The starting design was a 121-residue nanobody set against a bulb-type lectin domain-containing protein from Kitasatospora, which it met with all three CDRs and part of its framework. All structures and effects described here were predicted, and none rests on a binding measurement.

Target sequence: MKNRIARTIRATVGVASVALAAALIPAGSASASANSFPYPNCSYDAGGFYFQHNNGVLMPGAAACTDKYELTLQNDGNLVLYNSSGSAIWSSQTWGHTPGSAFMQSDGNFVLYDNNHNALWSTSTWGNSGAWFFFQPDGNLVVYTGGNQFDPSGPIWSTGTYGK

Starting design: QVQLVESGGGLVQAGGSLRLSCAASGRTFSIVLSGWFRQAPGKEREFVAVVSRGGSQIDYAHSVKGRFTISRDNAKNTVYLQMNSLKPEDTAVYYCAVLTLTRSGGLKSYWGQGTQVTVSS

A model of the two together, with the target as the first chain:
Amino acid sequence: MKNRIARTIRATVGVASVALAAALIPAGSASASANSFPYPNCSYDAGGFYFQHNNGVLMPGAAACTDKYELTLQNDGNLVLYNSSGSAIWSSQTWGHTPGSAFMQSDGNFVLYDNNHNALWSTSTWGNSGAWFFFQPDGNLVVYTGGNQFDPSGPIWSTGTYGK
Amino acid sequence: QVQLVESGGGLVQAGGSLRLSCAASGRTFSIVLSGWFRQAPGKEREFVAVVSRGGSQIDYAHSVKGRFTISRDNAKNTVYLQMNSLKPEDTAVYYCAVLTLTRSGGLKSYWGQGTQVTVSS
């Protein structure tokens, strides 16, 4: 049995916002620096977030945060990983689209869809049934074929962003 | 470094209860995730329960949901597994595990030595 923690990450309700060509900052509190971490309106878990088939969906506008990192599916369609300084350290480069959701499929592919169910981006990890996607507390995004959060095994894709 | 010591295992009749404890020492503030696993003879180690630091994430294996409760006492750096309505199939060595965020920004997990739980029918 897989030892993953899964949850639905609620969409962050956006105020009418103007998307900039530069990195988007999540909607922030007017009383705090826009680059302060942890960002407001983020679902927080120190242990990270995982996604497996039928468990865990990143909804449009939603953000997931650990102590030092944020993964957000922005309303511009870009899936972006930010560090605690507010720097974008990785993205799917899918801006300019209306997002649908991002989730792990039964074939082991973690896919970002637009609102018409067209694939915008994926980890290209199909053919790996049972694979799971882990947004790690160290800032790495990894697809594993086995193990659990305490002893993961079979890494087949990663951003390589740990410690950034 | 984190050291883990499990306790509270033993022999119990079906339908009974046990509470397992996992006391952590060392760099305990670095712990981001704590969990319980179990391994029956001849079987793979399996997930039982997990709790994140601060208690915001709690999850259970389907086979124990509703019967087992994981909890955390931050003052004692101890994670508990309350096991109620025990069944013979719960017989296993139970292991505590923690995931830590290292000073270099990486991850490291630590495991206890295990405590035996035996449920007689």

Residues are numbered sequentially along each chain, not by an antibody scheme. The interface centred on the target's Phe150, a loop residue surrounded by the binder's Leu33, Phe37, Val50, Ala97, Leu99, Ser109 and Trp111. In CDR1, Val32 lay against target Ala46, Gly47 and Pro137. In CDR2, Ser52 hydrogen-bonded to target Asp45, while Arg53 hydrogen-bonded to target Tyr44 and formed a salt bridge with Asp67. In CDR3, Leu101 touched target Lys68 and Asp138, and Leu107 covered the stretch from Gln136 to Asp138. Each round altered the working design, meaning the best one so far.

In round 1, the L99W variant looked like a much worse binder in the prediction. Leu99 had rested on target Phe150, whereas tryptophan gave no reliable pose. The indole was probably too large for such a crowded site.

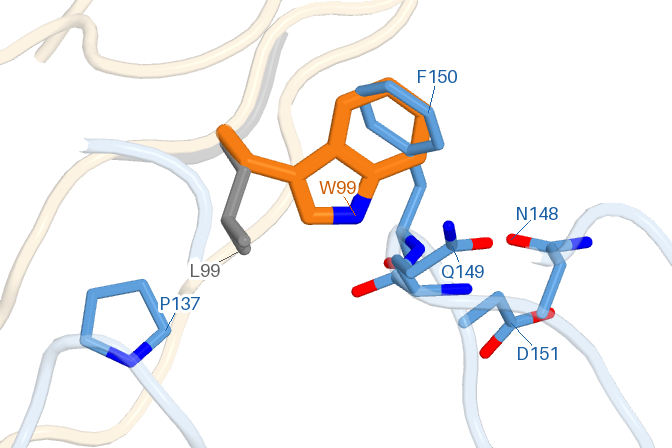
L99W laid onto the earlier design's pose near target Phe150, with the old side chain gray, the new one orange and target residues blue. The close-ups each come from a single predicted structure, whose polar contacts are dashed; the text follows the consensus of the predictions, so the two can differ.

Under L107H, in round 2, interaction with the target was predicted to be disfavoured. Histidine hydrogen-bonded to target Gln136 and Asp138 but gave up leucine's contact with Pro137. The new polar bonds apparently did not repay the loss of nonpolar packing.

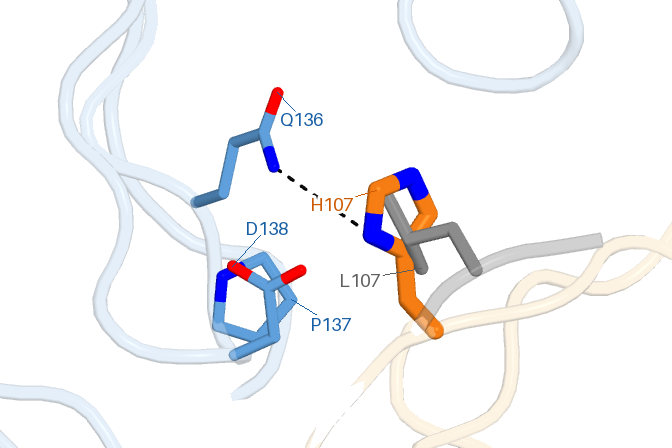
L107H beside target Gln136, Pro137 and Asp138.

Swapped into the working design in round 3, G106R boosted predicted binding and was kept. Glycine had only grazed target Asp138, and arginine made no lasting contact, although binder Leu101 moved from target Lys68 to Pro137. The contacts left the gain largely unexplained; replacing a flexible glycine may have steadied CDR3.

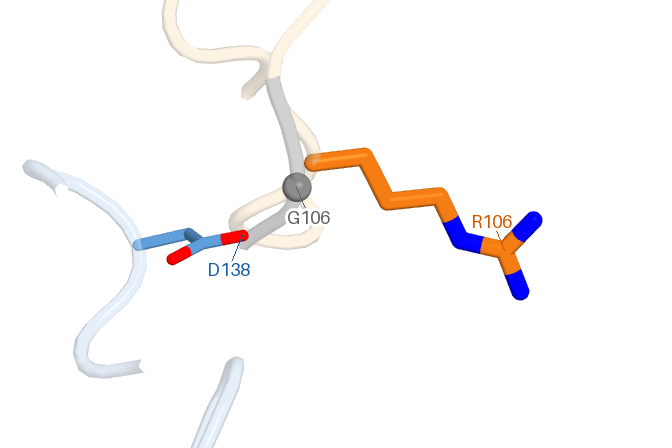
G106R near target Asp138.

The V32L/S109D variant of round 4 was modelled as a far poorer binder, with no dependable pose. Val32 had fitted against target Ala46, Gly47 and Pro137, and Ser109 had hydrogen-bonded to the backbone of target Phe150. Either added bulk at 32 or a charge beside that aromatic ring could have been responsible.

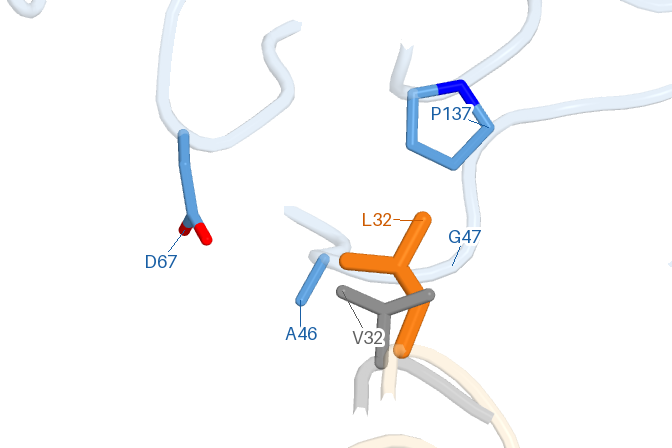
V32L laid onto the earlier design's pose, with target Ala46, Gly47, Asp67 and Pro137.

With L101D, in round 5, the computed interaction was strongly disfavoured. Aspartate formed a salt bridge with target Lys68, but leucine's packing on Pro137 and Asp138 disappeared and the pose shifted. An exposed ion pair was probably poor compensation, particularly with the target's acidic Asp138 nearby.

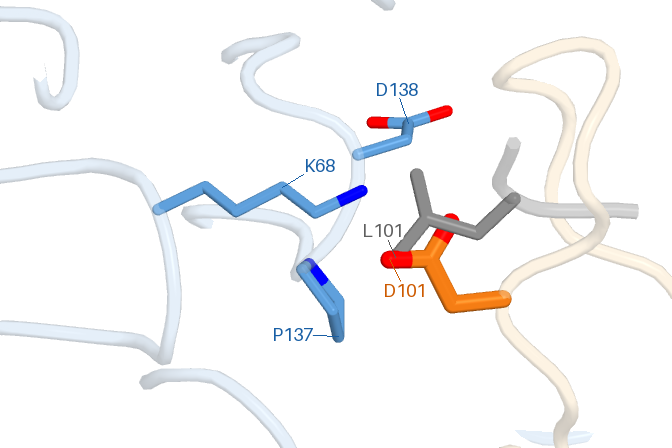
L101D with target Lys68, Pro137 and Asp138.

Introducing L33I/L107A in round 6 greatly impaired predicted binding. Ile33 kept leucine's partners, target Gly47, Gln149 and Phe150, while Ala107 lost Gln136 and Pro137 and reached only Asp138. The binder also moved. The shortened side chain at 107 was the likelier cause, though it was not tested alone.

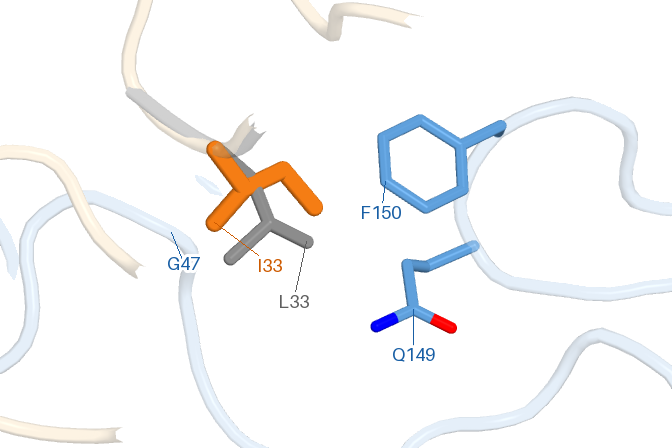
L33I with target Gly47, Gln149 and Phe150, the old binder laid onto the new pose.

In round 7, G35K/L107I was predicted to bind much worse, and no credible pose emerged. Gly35 had sat at the edge of target Phe150, where a long, charged lysine would plausibly intrude. Isoleucine's different branching might also have spoiled the fit of Leu107 along target Gln136 to Asp138.

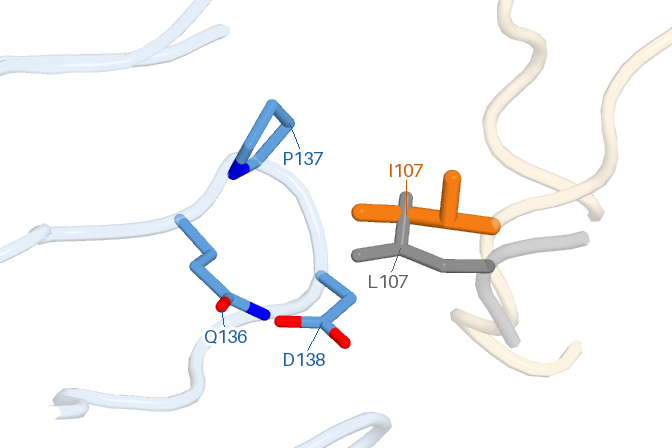
L107I near target Gln136, Pro137 and Asp138.

Under L107F, in round 8, the modelled interaction was heavily disfavoured. Leucine's contacts with target Gln136 to Asp138 gave way to an uncertain pose. Since phenylalanine is also hydrophobic, the position seemed to depend on size and shape as well.

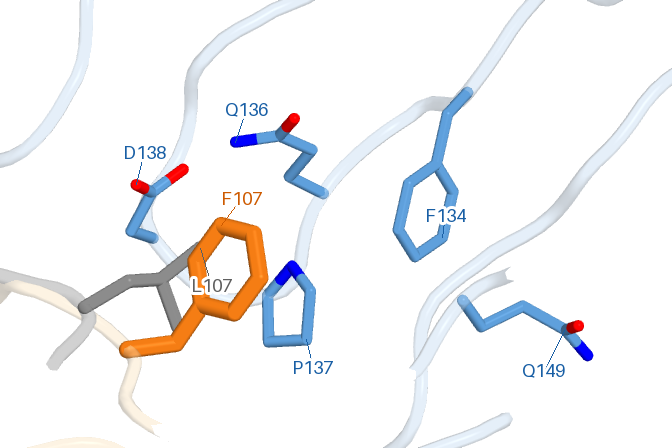
L107F with target Phe134, Gln136, Pro137, Asp138 and Gln149.

Placed in the working design in round 9, S52N/L101I left predicted binding about the same and was not adopted. Asn52 hydrogen-bonded to target Asp45, which serine by then only brushed, but binder Gln57 lost its own bond to Asp45 as the pose shifted. Ile101 held target Pro137 and released Asp138. Gains and losses may have cancelled.

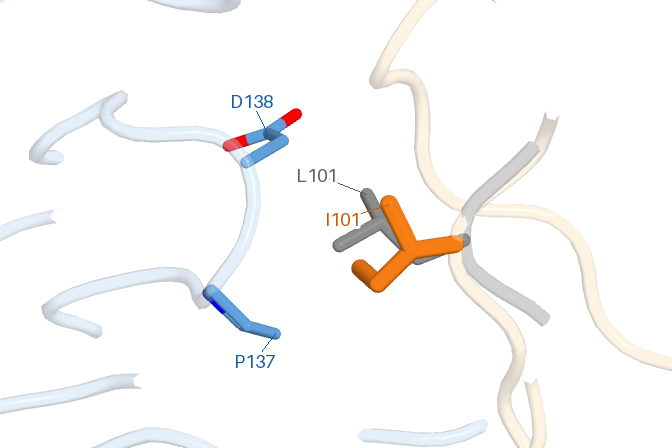
L101I beside target Pro137 and Asp138.

The S34T variant of round 10 looked neither better nor worse in the prediction and was set aside. The pose shifted, but threonine, like serine, scarcely reached target Phe150, so its extra methyl group apparently had little to contribute.

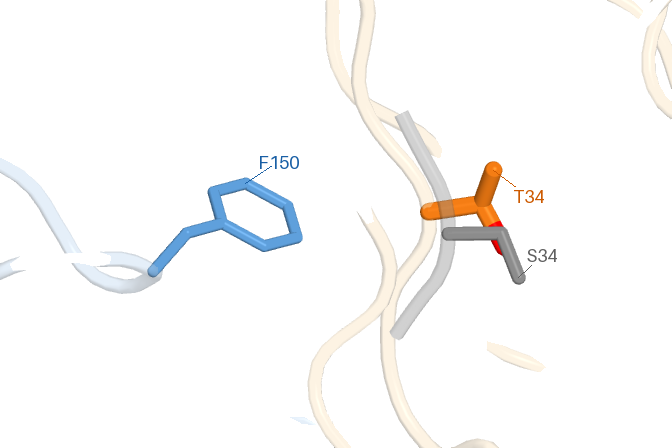
S34T near target Phe150.

With F29D/S109T, in round 11, the interaction was predicted to be favoured, and both substitutions were carried forward. Position 29 made no stable target contact before or after, and Thr109 preserved serine's packing and backbone hydrogen bond at target Phe150.

The larger change was in the pose. Binder Val32 gained target Phe134, Leu33 gained Tyr50, and Arg53 lost its bonds to Tyr44 and Asp67. Binder Leu107 now lay among target Trp132, Phe134, Tyr144 and Pro152, and Gln57 against Phe49 and Tyr50. Closer engagement of these aromatic strand residues plausibly explained the gain, but neither substitution could be credited individually.

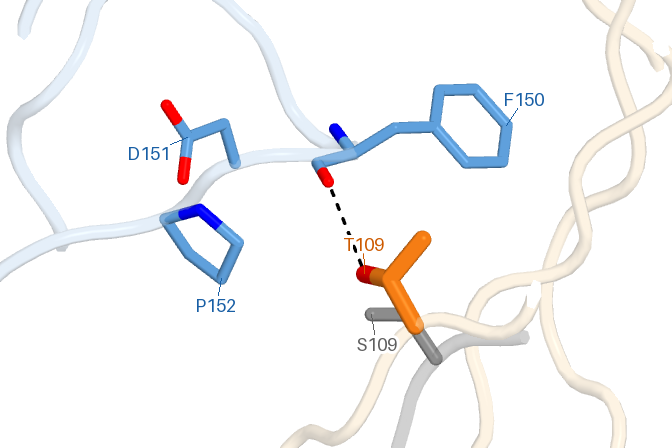
S109T with target Phe150, Asp151 and Pro152, the old binder laid onto the new pose.

Adding Q57Y/L107F in round 12 severely impaired predicted binding. Tyr57 reached target Gln52, Asn55 and Gln149 but lost glutamine's contact with Phe49 and its hydrogen bond to the Tyr50 backbone. Phe107 kept target Phe134 and Pro152 but lost Trp132 and Tyr144. Round 8 cast suspicion on the phenylalanine, although that result came from a different pose.

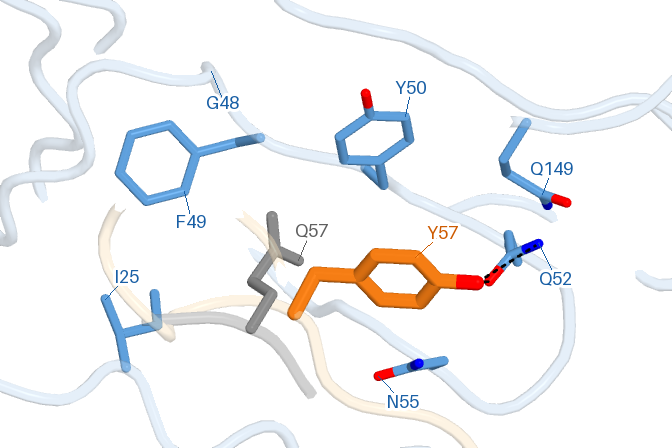
Q57Y with target Phe49, Tyr50, Gln52, Asn55 and Gln149.

In round 13, S52R/G54N appeared in the model to be a far weaker binder. Arg52 replaced serine's hydrogen bond to target Asp45 with a salt bridge, while Asn54 touched Tyr44 and lost glycine's backbone bond to Asp45. The pose shifted, taking binder Val32 off target Phe134 and Pro137, and Leu33 off Tyr50. That lost packing probably outweighed the new ion pair.

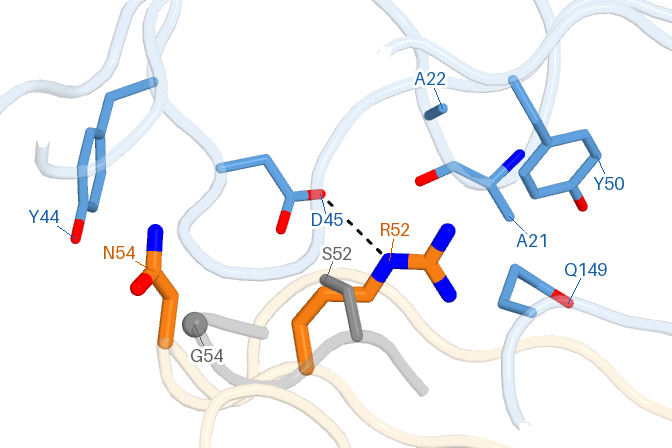
S52R/G54N with target Tyr44, Asp45, Tyr50 and Gln149.

Under L33F, in round 14, the computed interaction was disfavoured. Phenylalanine retained leucine's contacts with target Tyr50, Gln149 and Phe150 and added Phe134. The contacts did not account for the decline, though the larger ring may have been a strained fit.

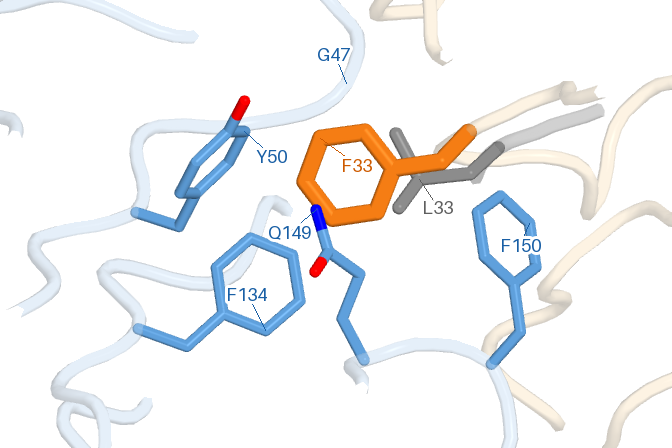
L33F among target Gly47, Tyr50, Phe134, Gln149 and Phe150.

Swapped in during round 15, S52R/G55H sharply reduced predicted binding. Arg52 lay against target Asp45 without serine's hydrogen bond, and His55 made a backbone bond to Tyr44, where glycine had only skimmed Asp45. Binder Val32 and Leu33 lost the same contacts as in round 13. The shared arginine was therefore suspect, although both variants also removed a CDR2 glycine.

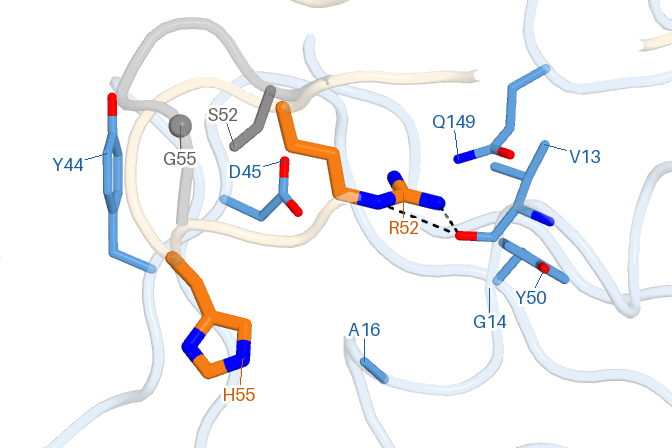
S52R/G55H with target Tyr44, Asp45, Tyr50 and Gln149, the old binder laid onto the new pose.

The G35F/L99F variant of round 16 was expected to bind much worse and had no trustworthy pose. Gly35 had bordered target Phe150, and Leu99 had packed against Phe150 and Pro152. As in rounds 1 and 7, larger side chains probably overfilled the space that received the target's ring.

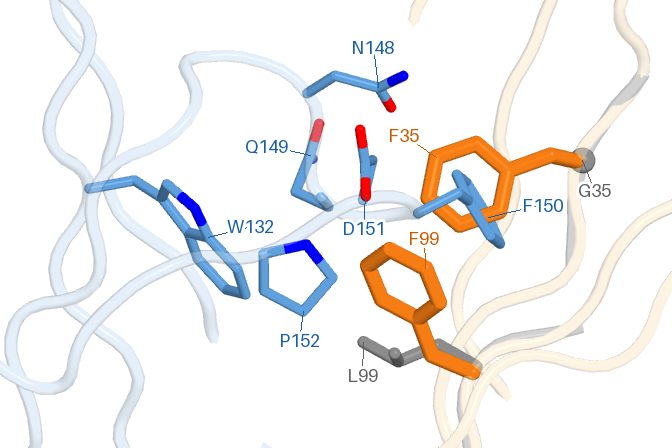
G35F/L99F laid onto the earlier design's pose, with target Trp132, Phe150 and Pro152.

With R53L, in round 17, the predicted interaction was essentially unaffected, and arginine was retained. Both side chains lay against target Ala46 and Gly47. With the Asp67 salt bridge already gone, the positive charge seemed dispensable.

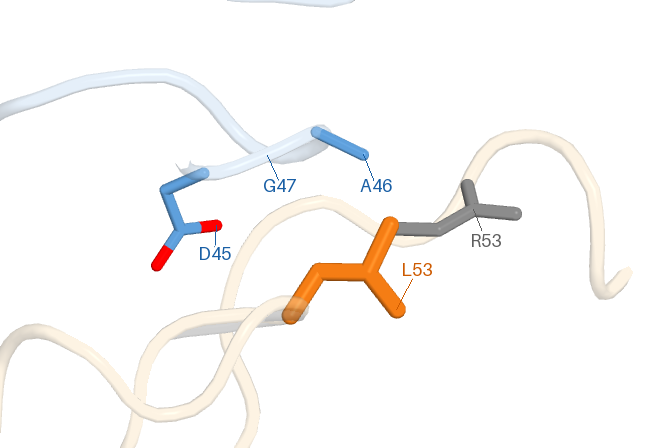
R53L beside target Asp45, Ala46 and Gly47.

The best design overall was thus that of round 11, carrying F29D/G106R/S109T. It had a confidently modelled interface and was predicted to bind far better than the starting design.

Final design: QVQLVESGGGLVQAGGSLRLSCAASGRTDSIVLSGWFRQAPGKEREFVAVVSRGGSQIDYAHSVKGRFTISRDNAKNTVYLQMNSLKPEDTAVYYCAVLTLTRSGRLKTYWGQGTQVTVSS

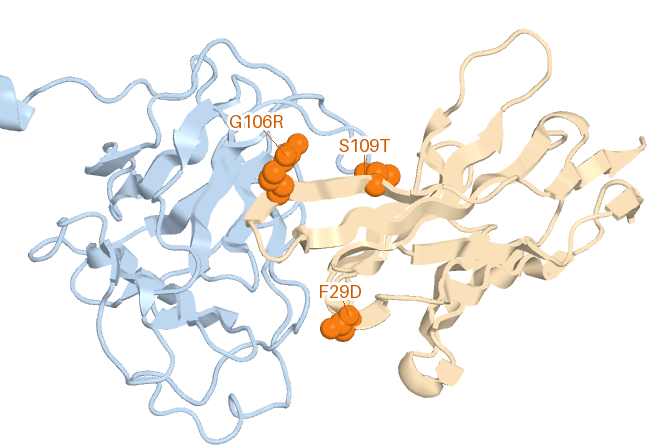
The whole final complex, with the target pale blue, the binder pale orange and side chains differing from the start as orange spheres.

For this target, the predictions favoured a close-fitting pocket around its Phe150, lined by binder Leu33, Phe37, Val50, Ala97, Leu99 and Trp111. They favoured glycine at 35 and a small hydroxyl side chain at 109 to bond with the target backbone. Medium-sized aliphatic side chains suited the neighbouring nonpolar surface: binder Val32 against target Phe134 and Pro137, Leu101 against Pro137, and above all Leu107 among Trp132, Phe134, Tyr144 and Pro152. In CDR2, compact Ser52, Gly54 and Ser56 supplied hydrogen bonds to target Asp45, and Gln57 bonded to the backbone of target Tyr50, while position 53 accepted arginine or leucine.

The predictions argued against aromatic replacements at binder positions 33, 99 and 107, and against trading nonpolar packing for a salt bridge or hydrogen bonds at 101 or 107. Less certainly, because they were tested only in pairs, large side chains at 35 and arginine at 52 were also disfavoured. Both predicted improvements left the side chains of the hydrophobic contacts unchanged and came from conservative or peripheral substitutions.